# Recognition of a DUF2283 Domain by a Nanobody

The target is a DUF2283 domain-containing protein from a Verrucomicrobiota bacterium.

Target, numbered sequentially along the chain shown: MSSVKHMLFVRSSKPPIVEIDSESGGVYVRFSDKAVAKTIERQSDGPIITVDVDRQGEVVGIEGLCFTEFSLSQILRQASVRADRVDLSKARFRTAASAHAAAVA

Starting nanobody, numbered the same way: QVQLQESGGGLVQAGGSLRLSCAASGSITNIKFMGWYRQAPGKQRELVAVITDSLTMYADSVKGRFTISRDNAKNTVYLQMDSLRPEDTAVYYCNAGEGMRHIFRYWGQGTQVTVSS

A model of the two together, with the target as the first chain:
């Protein structure tokens, strides 16, 4: 059980939205707008990776922290997530609003 | 809304030790991970250590010298810093992330650590 990672799947073919928080180095790759039912932690040699899944067990998004550099294919591989129906070259990248500015107030 | 309060910073000689504390309060039930970042003057903020329910992670520069730990009863995360070097001189910030799609981050005000050679 612990030696075998269960592969998770993205059902949607829509391009993902990638949100990056430059202050923390956090990245969220969002494939779906469905509600998250469960978050699964993935053991990794570097970044901390979690996978959000819906009630059907299909991937909503992937959160990563501590990437030194990344590509979407690398993130999918490290998360043990397949997104075969998605054209990753069409991903849209957004910077997240920094909580730093809000906390200063 | 989550508030973070750091303490434990100060001046220490190289080779010495410090223990930083960060107490979390407010709407803390959705906090998924907590961690420490640091920022030296003129440099970008960098990750030092992170703890989740099941994992810890350290920057390569501090592995073997720093230890992150957590007291869930007190909602407090600690950073034990041993074998300190002048290069560890920085403001150390506590950080916390909420659950589910966690690009939201909370930051403390920071605590200064100065390591003299």
């Amino acid at each position: 059980m612990s030696s075998v990672k269960h592969m998770l799947f993205v059902r949607s073919s829509k391009p993902p939205i990638v949100e990056i928080d430059s202050e923390s180095g956090g990245v969220y790759v969002r494939f779906s707008d469905k509600a998250v039912a469960k978050t699964i932690e993935r053991q990794s040699d570097g970044p901390i990776i979690t996978v959000d899944v819906d009630r059907q067990g299909e991937v909503v998004g992937i959160e990563g922290l501590c990437f030194t550099e990344f590509s979407l294919s690398q993130i999918l591989r490290q998360a043990s997530v397949r997104a075969d129906r998605v054209d990753l070259s069409k991903a849209r990248f957004r910077t997240a609003a920094s909580a730093h500015a809000a906390a200063v107030a | 809304q989550v508030q973070l309060q750091e303490s434990g910073g100060g001046l220490v000689q190289a080779g010495g030790s410090l223990r930083l504390s960060c107490a979390a309060s407010g709407s803390i039930t959705n906090i998924k991970f907590m961690g420490w970042y640091r920022q030296a003057p003129g440099k970008q903020r960098e990750l030092v250590a992170v703890i989740t329910d099941s994992l810890t992670m350290y920057a390569d520069s501090v592995k073997g010298r720093f230890t992150i730990s957590r007291d869930n009863a007190k909602n407090t995360v600690y950073l034990q810093m041993d074998s300190l070097r002048p290069e560890d001189t920085a403001v150390y910030y506590c950080n916390a992330g909420e659950g589910m799609r966690h690009i939201f981050r909370y930051w403390g005000q920071g605590t200064q650590v100065t390591v003299s050679s």

Every structure and every binding outcome described here was computed, not measured, and whether any of these designs really binds is unknown.

## CDR3 position 105 and the CDR2 loop

Carrying R105->T, the mutant was predicted to be unchanged in binding relative to the incumbent, here the starting nanobody. R105 sits in the binder's CDR3, where it hydrogen-bonded to the target's S24, lay against it, and formed a salt bridge with the target's E63. T105 kept none of this and came only loosely near the target's H100, while the whole modelled pose shifted. The contacts do not explain why losing a salt bridge cost nothing. R105 stayed in the incumbent.

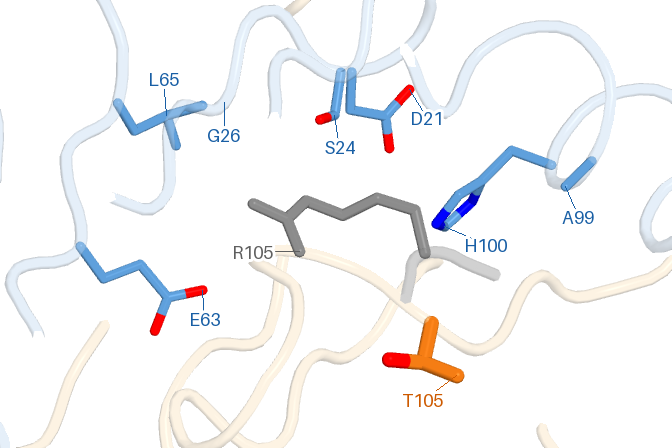
R105->T on the binder, with the old side chain in gray, the new one in orange and target residues including S24, E63 and H100 in blue. Throughout, dashed lines are the polar contacts of just the one model drawn; the discussion ignores those that don't recur across predictions.

V50->E + S54->V, both within the binding region of the binder, were together predicted to disfavor binding to the target. Both residues belong to CDR2. V50 had rested on the target's I48 and L65, and S54 had hydrogen-bonded to the target's E41. The mutant's own model was too uncertain to show what replaced those contacts. A likely reason is chemical mismatch: a charged side chain was put against nonpolar residues, and a nonpolar one took the place of a hydrogen-bonding serine. The pair was tested only together, so the harm cannot be divided between them. The incumbent was retained.

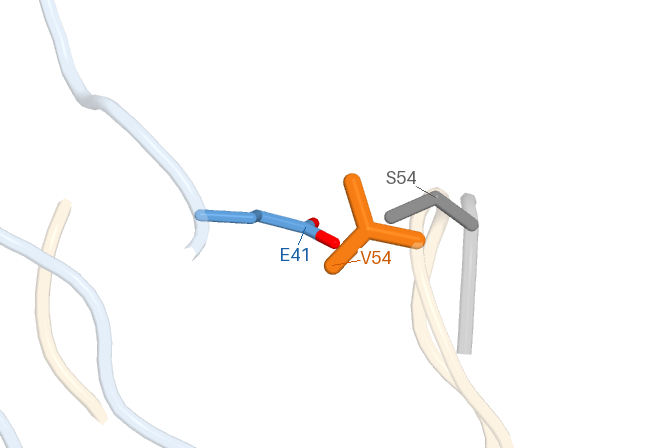
S54->V on the binder, laid onto the earlier design's pose, beside the target's E41.

As far as binding the target goes, R105->F was predicted to be beneficial. The arginine's hydrogen bond to the target's S24 and its salt bridge with E63 disappeared, and F105 instead lay against S24 and L65. Elsewhere, the binder's K32 gained a salt bridge with the target's D52 and contact with T39, M57 reached P47, and the binder's R101 no longer sat close to the like-charged R30 of the target. The aromatic ring probably suited the nonpolar L65 better than a charged side chain did. F105 was carried forward.

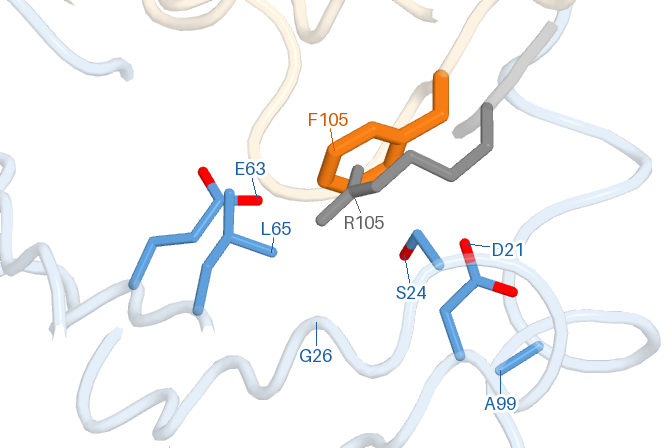
R105->F on the binder, near the target's S24, E63 and L65.

The predicted affinity conferred by D53->T + F105->M equaled that of the incumbent. D53, in CDR2, hydrogen-bonded through its backbone to the target's E41 while its own negative charge sat close to that glutamate. T53 kept the backbone bond and removed the like charge. In CDR3, M105 lost the contact with the target's L65 and only grazed S24, and the binder's I103 no longer pressed against E19. Relief of repulsion at 53 may have offset the weaker contact at 105, but the pair cannot show this. The incumbent kept D53 and F105.

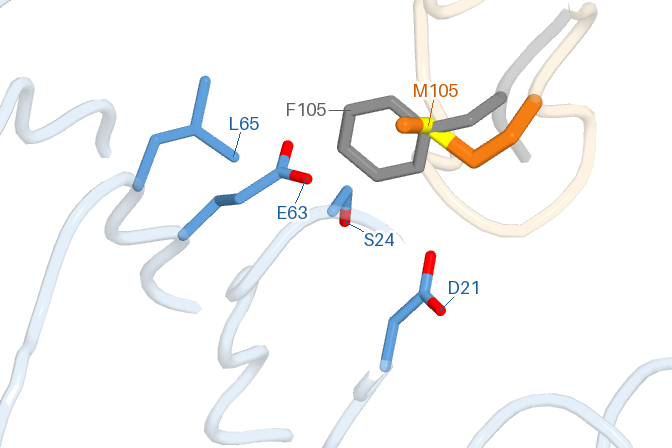
F105->M on the binder, near the target's S24, E63 and L65.

Carrying M57->F + M100->A, the mutant was predicted to be improved in binding relative to the incumbent. In CDR2, M57 had covered the target's G46, P47, I48 and C66; F57 covered the same patch except for P47. In CDR3, position 100 had no lasting contact with the target either before or after. The contacts therefore changed too little to account for the gain. An aromatic ring does suit a largely nonpolar patch, but no mutant separated the two mutations. Both were carried forward.

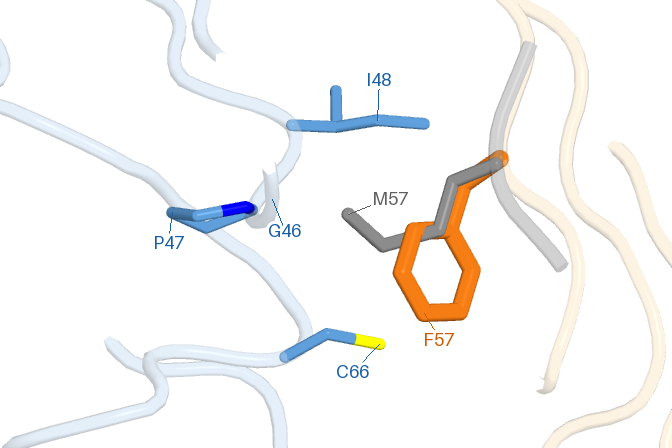
M57->F on the binder, over the target's G46, P47, I48 and C66.

## The end of CDR3, the CDR2 edge and CDR1

Y106->I, within the binding region of the binder, was predicted to disfavor binding to the target. Y106 lies near the end of CDR3, and its ring had rested on the target's A99. I106 came only lightly near A101. Contacts elsewhere also went: the binder's F33 with the target's I48, L55 with E41, and the backbone hydrogen bond from R101 to R30. Isoleucine is smaller than tyrosine and has no ring, so it probably covered the alanine surface less well. Y106 stayed.

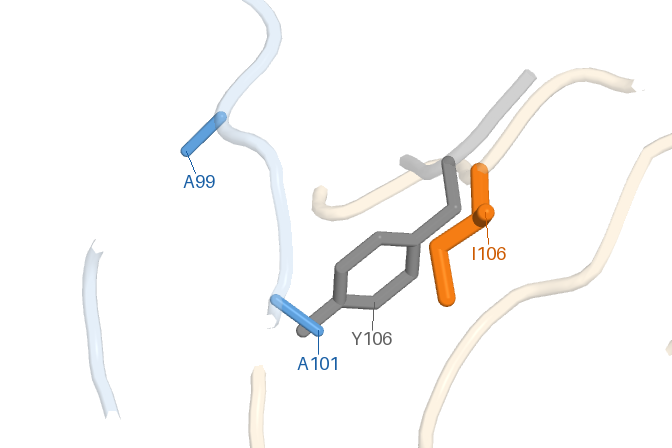
Y106->I on the binder, near the target's A99 and A101.

As far as binding the target goes, L55->I + G99->S was predicted to be detrimental. L55, in CDR2, had lain against the target's E41 and Q43, and I55 made only slight contact with them. In CDR3, G99 had been close to the target's Y28, D52 and E63, and S99 formed a hydrogen bond with T39. Three binder contacts faded elsewhere: F33 with I48, F57 with G46, and R101 with V60. The new hydrogen bond apparently did not repay these losses, though which mutation caused them is unresolved. The incumbent kept L55 and G99.

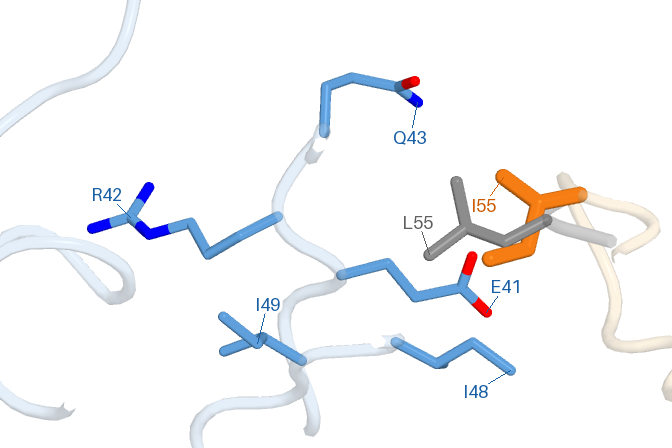
L55->I on the binder, near the target's E41, Q43 and I48.

The predicted affinity conferred by F33->R + E98->D trailed that of the incumbent. F33, in CDR1, had covered the target's I48, T50 and E63; R33 formed a salt bridge with E63 instead. E98, in CDR3, had only grazed E63, and D98 had no steady contact. The pose shifted, and the neighboring K32 of the binder lost its hydrogen bond to the target's T50 and its salt bridges with D52 and E63. A second positive charge beside K32 may have competed with it for the same acidic residues. F33 and E98 remained.

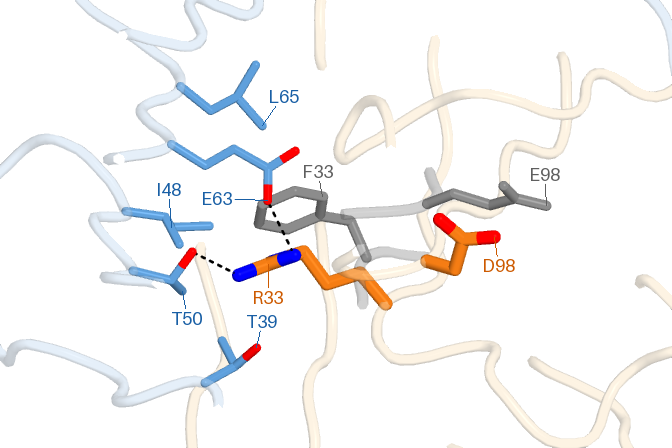
F33->R + E98->D on the binder, near the target's I48, T50 and E63.

## The center of CDR3, positions 101 to 106

Carrying R101->S + F105->W, the mutant was predicted to be impaired in binding relative to the incumbent. R101 had lain along the target's R30, D33 and V60, with a backbone hydrogen bond to R30 and a side-chain hydrogen bond to the backbone of D33. S101 merely grazed R30. W105 covered the target's S24 and L65 but lost the backbone-to-backbone hydrogen bond that F105 had made with A99. The binder's I103 also lost its backbone hydrogen bond to E19 and its contact with G26 and V27. Serine is probably too short to replace arginine's reach, but the effect of W105 is not isolated. The incumbent was unchanged.

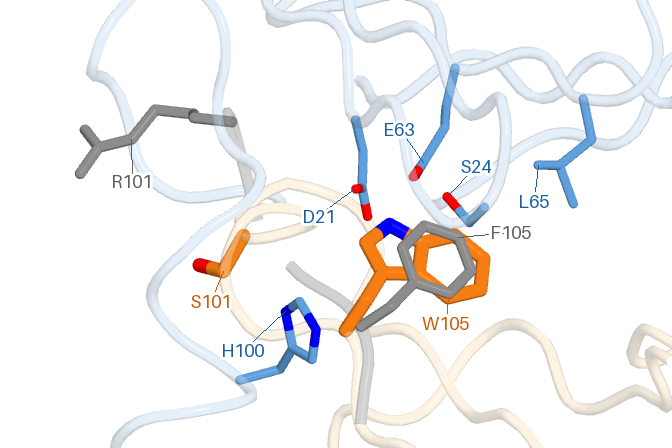
R101->S + F105->W on the binder, with the old binder laid onto the new pose, near the target's S24, E63 and L65.

I103->T + F105->G, within the binding region of the binder, was predicted to strongly disfavor binding to the target. I103 had pressed against the target's D21, G26, V27 and Y28, with a backbone hydrogen bond to E19. T103 came only near A97. G105 kept the backbone-to-backbone bond with A99 but lost the side-chain contact with S24. The binder's A100 and F104 gained contacts, while F33 in CDR1 lost I48, T50 and E63. Both replacements are smaller, and they probably left nonpolar surface uncovered. Their shares cannot be told apart, and neither was kept.

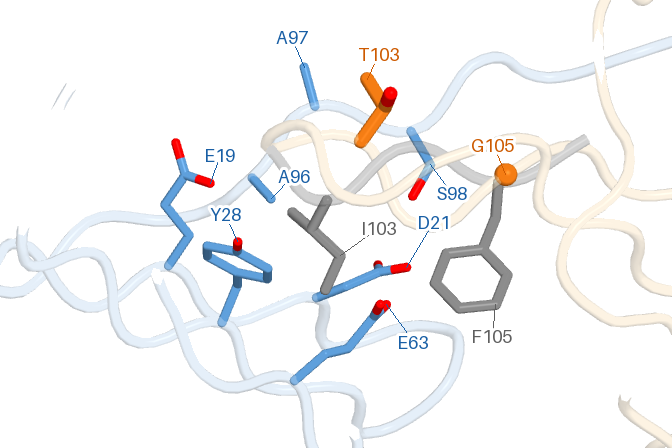
I103->T + F105->G on the binder, near the target's E19, D21, Y28 and A97.

As far as binding the target goes, F104->E + F105->V was predicted to be highly detrimental. F104 had rested on the target's A99, and E104 found no steady partner. F105 had lain against S24 and shared a backbone-to-backbone hydrogen bond with A99, whereas V105 only neared D21. The pose shifted, and the binder's F33 lost the target's I48 and T50 while V50 lost L65. A negative charge is a poor match for a region holding the target's D21 and E63, which may have contributed. The incumbent kept both phenylalanines.

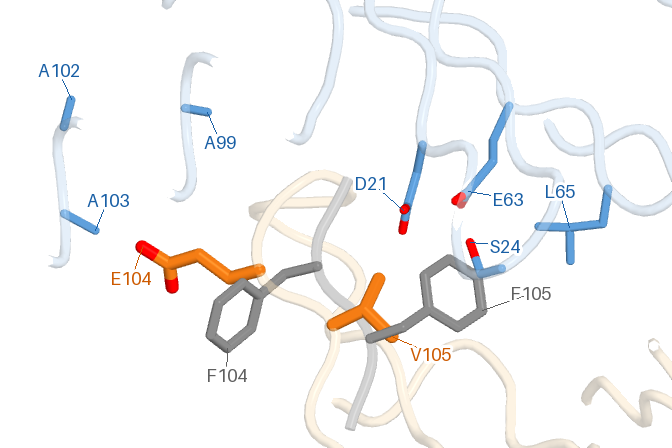
F104->E + F105->V on the binder, near the target's D21, S24, E63 and A99.

The predicted affinity conferred by I103->W + F105->D trailed that of the incumbent. W103 touched more of the target than I103 had, reaching E19, D21, G26, V27, Y28, E63 and L65, with a hydrogen bond to E63, but the backbone bond to E19 was gone. D105 only grazed A99. The pose shifted: the binder's F33 left I48 and T50, and Y37 lost its side-chain hydrogen bond to the backbone of S24. Tryptophan's bulk may have displaced the rest of the binder, though D105 could equally be to blame. Neither mutation was kept.

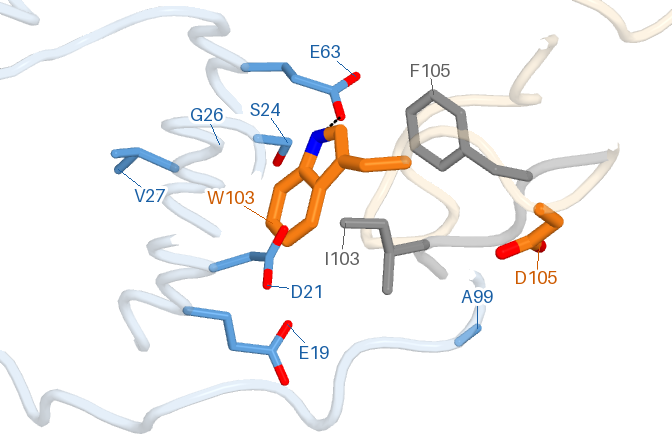
I103->W + F105->D on the binder, with the old binder laid onto the new pose, near the target's E19, D21, V27 and E63.

Carrying Y106->V, the mutant was predicted to be impaired in binding relative to the incumbent. V106 stayed near the target's A99 but without the close contact the tyrosine ring had made. The binder's L55 also lost Q43, F57 lost G46, and the R101 backbone lost its hydrogen bond to R30. As with isoleucine at this position, a smaller side chain without a ring probably covered too little. Y106 stayed in the incumbent.

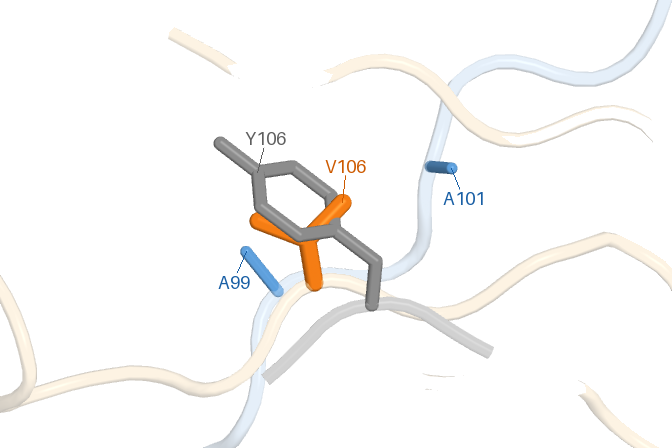
Y106->V on the binder, near the target's A99 and A101.

F104->L + F105->H, within the binding region of the binder, was predicted to favor binding to the target. L104 gave up the contact with the target's A99, and H105 exchanged its predecessor's contacts with S24 and A99 for a hydrogen bond to E63. In CDR2, T52 settled against E41, L55 against I48, and F57 against P47, though F57 left C66 and the binder's F33 left I48 and T50. A polar aromatic side chain suits an acidic partner such as E63, which may explain part of the gain; the role of L104 is unclear. Both mutations were carried forward.

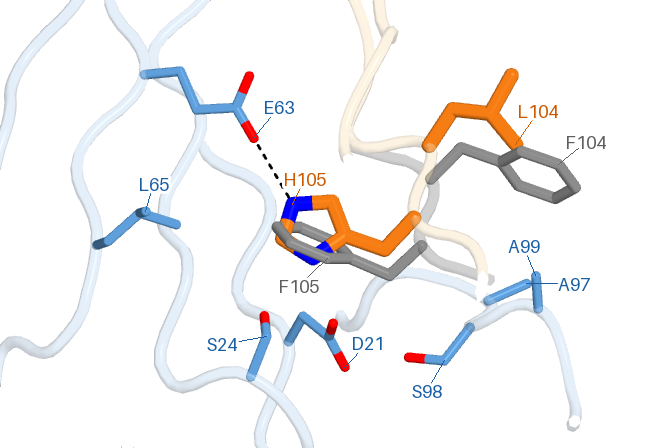
F104->L + F105->H on the binder, near the target's S24, E63 and A99.

As far as binding the target goes, R101->I + I103->A was predicted to be highly detrimental. R101 had made backbone hydrogen bonds to the target's Y28 and R30, lain against R30, D33 and V60, and hydrogen-bonded through its side chain to the backbone of K34. I101 only brushed R30, K34 and A35. I103 had covered E19, I20, D21, V27, Y28 and A96, and A103 kept only Y28. Isoleucine cannot form arginine's side-chain hydrogen bond, and alanine is much smaller than isoleucine, so both changes probably hurt, in unknown proportion. The incumbent was retained.

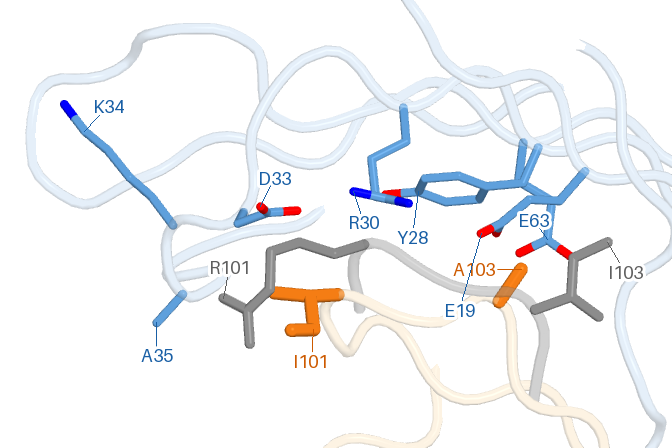
R101->I + I103->A on the binder, near the target's E19, Y28, R30 and K34.

## CDR2 position 52 and CDR1 position 33

The predicted affinity conferred by T52->R + R101->I trailed that of the incumbent. T52, in CDR2, had hydrogen-bonded to the target's E41 and lain against E41 and I48. R52 turned to I48, T50 and L65, with a hydrogen bond to T50 and a salt bridge with E63. I101 only grazed E19. The pose shifted, and the binder's K32 lost its contacts with T50 and its salt bridge with D52. R52 may have crowded out the like-charged K32, but the loss of R101 is an equally plausible cause. T52 and R101 remained.

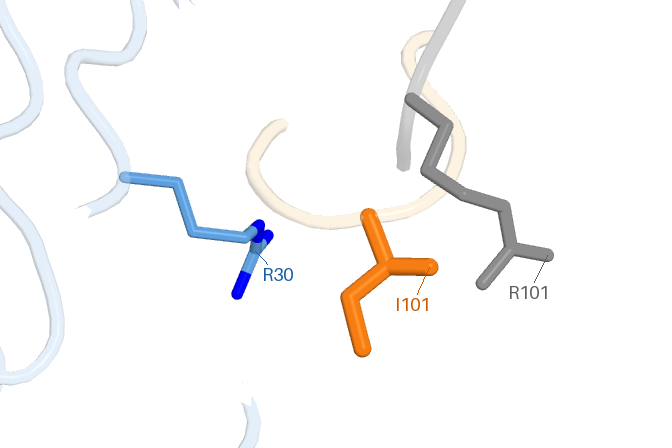
R101->I on the binder, with the old binder laid onto the new pose, beside the target's R30.

Carrying F33->Y, the mutant was predicted to be severely impaired in binding relative to the incumbent. F33 had lain against the target's E63 and L65; Y33 kept L65 and gained a hydrogen bond to E63. In CDR2, however, V50 lost L65, T52 lost its packing against E41, and L55 lost I48. The added hydroxyl may sit poorly beside nonpolar L65, yet the contacts do not explain so large a drop. F33 stayed.

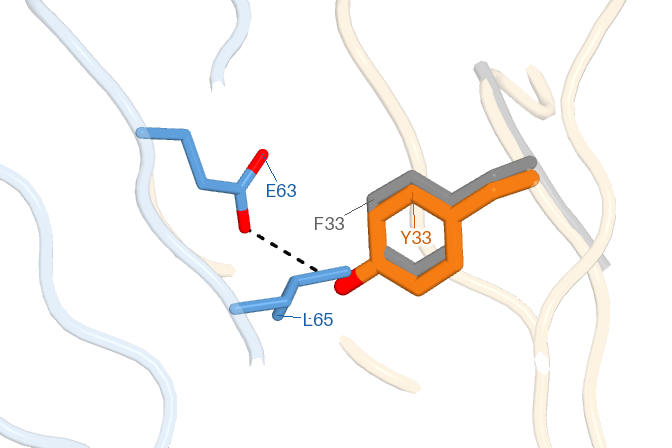
F33->Y on the binder, near the target's E63 and L65.

T52->R + G99->N, within the binding region of the binder, was predicted to disfavor binding to the target. R52 again left E41 for I48, T50 and L65 and formed a salt bridge with E63. N99 lay against Y28 and E63 and hydrogen-bonded to E63, where G99 had only been near D52 and E63. The pose shifted, and K32 once more lost T50 and D52. Competition between the binder's two positive side chains is again a possible reason, with N99's share unknown. The incumbent kept T52 and G99.

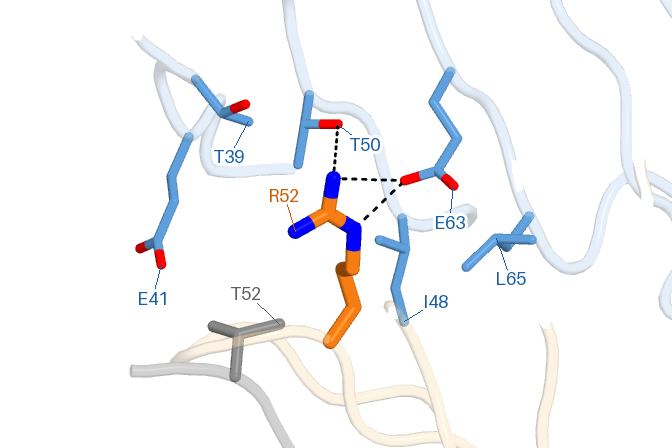
T52->R on the binder, near the target's E41, T50, E63 and L65.

## The resulting interface

The best design carries M57->F, M100->A, F104->L and R105->H relative to the starting nanobody. It was predicted to bind far better than that start, on a model of moderate confidence.

Final nanobody: QVQLQESGGGLVQAGGSLRLSCAASGSITNIKFMGWYRQAPGKQRELVAVITDSLTFYADSVKGRFTISRDNAKNTVYLQMDSLRPEDTAVYYCNAGEGARHILHYWGQGTQVTVSS

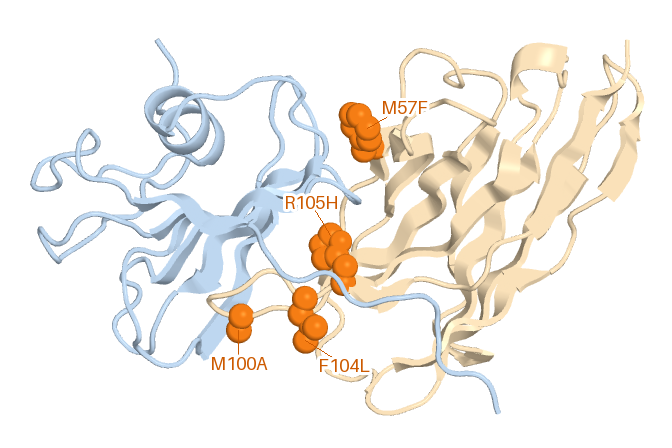
The whole final complex, with the target in pale blue, the binder in pale orange and the side chains that differ from the start as orange spheres.

## What this target wants from a binder

The predictions favor a nonpolar CDR3 anchor at 103, set against the target's E19 to D21, V27, Y28 and A96. Isoleucine outperformed threonine, alanine and tryptophan there, though each was tested alongside another mutation. Arginine at 101 is favored for its hydrogen bonds and reach along R30, D33 and V60; serine and isoleucine appeared only in weaker pairs. At 106, the evidence is cleaner: tyrosine beat both isoleucine and valine in single mutations.

Position 105 tolerates more variety. Phenylalanine beat arginine on its own, and histidine, which can hydrogen-bond to E63, did better still when paired with L104.

In CDR1, phenylalanine at 33 is favored, since even tyrosine was predicted to be much worse. K32 was never varied, but its modelled contacts with T50, D52 and E63 suggest that a positive charge belongs there. In CDR2, the predictions favor keeping V50, T52, S54 and L55 against the target's E41, I48 and L65, and they tentatively favor phenylalanine at 57 over the G46 to I48 patch.

Three things are best avoided: acidic side chains at 50, 104 or 105, extra positive charge at 33 or 52 that may compete with K32, and small replacements at 103. All of these were seen only in pairs, so they are cautions, not settled rules. A new salt bridge or hydrogen bond to E63 did not by itself ensure a better prediction; what it displaced seemed to matter as well.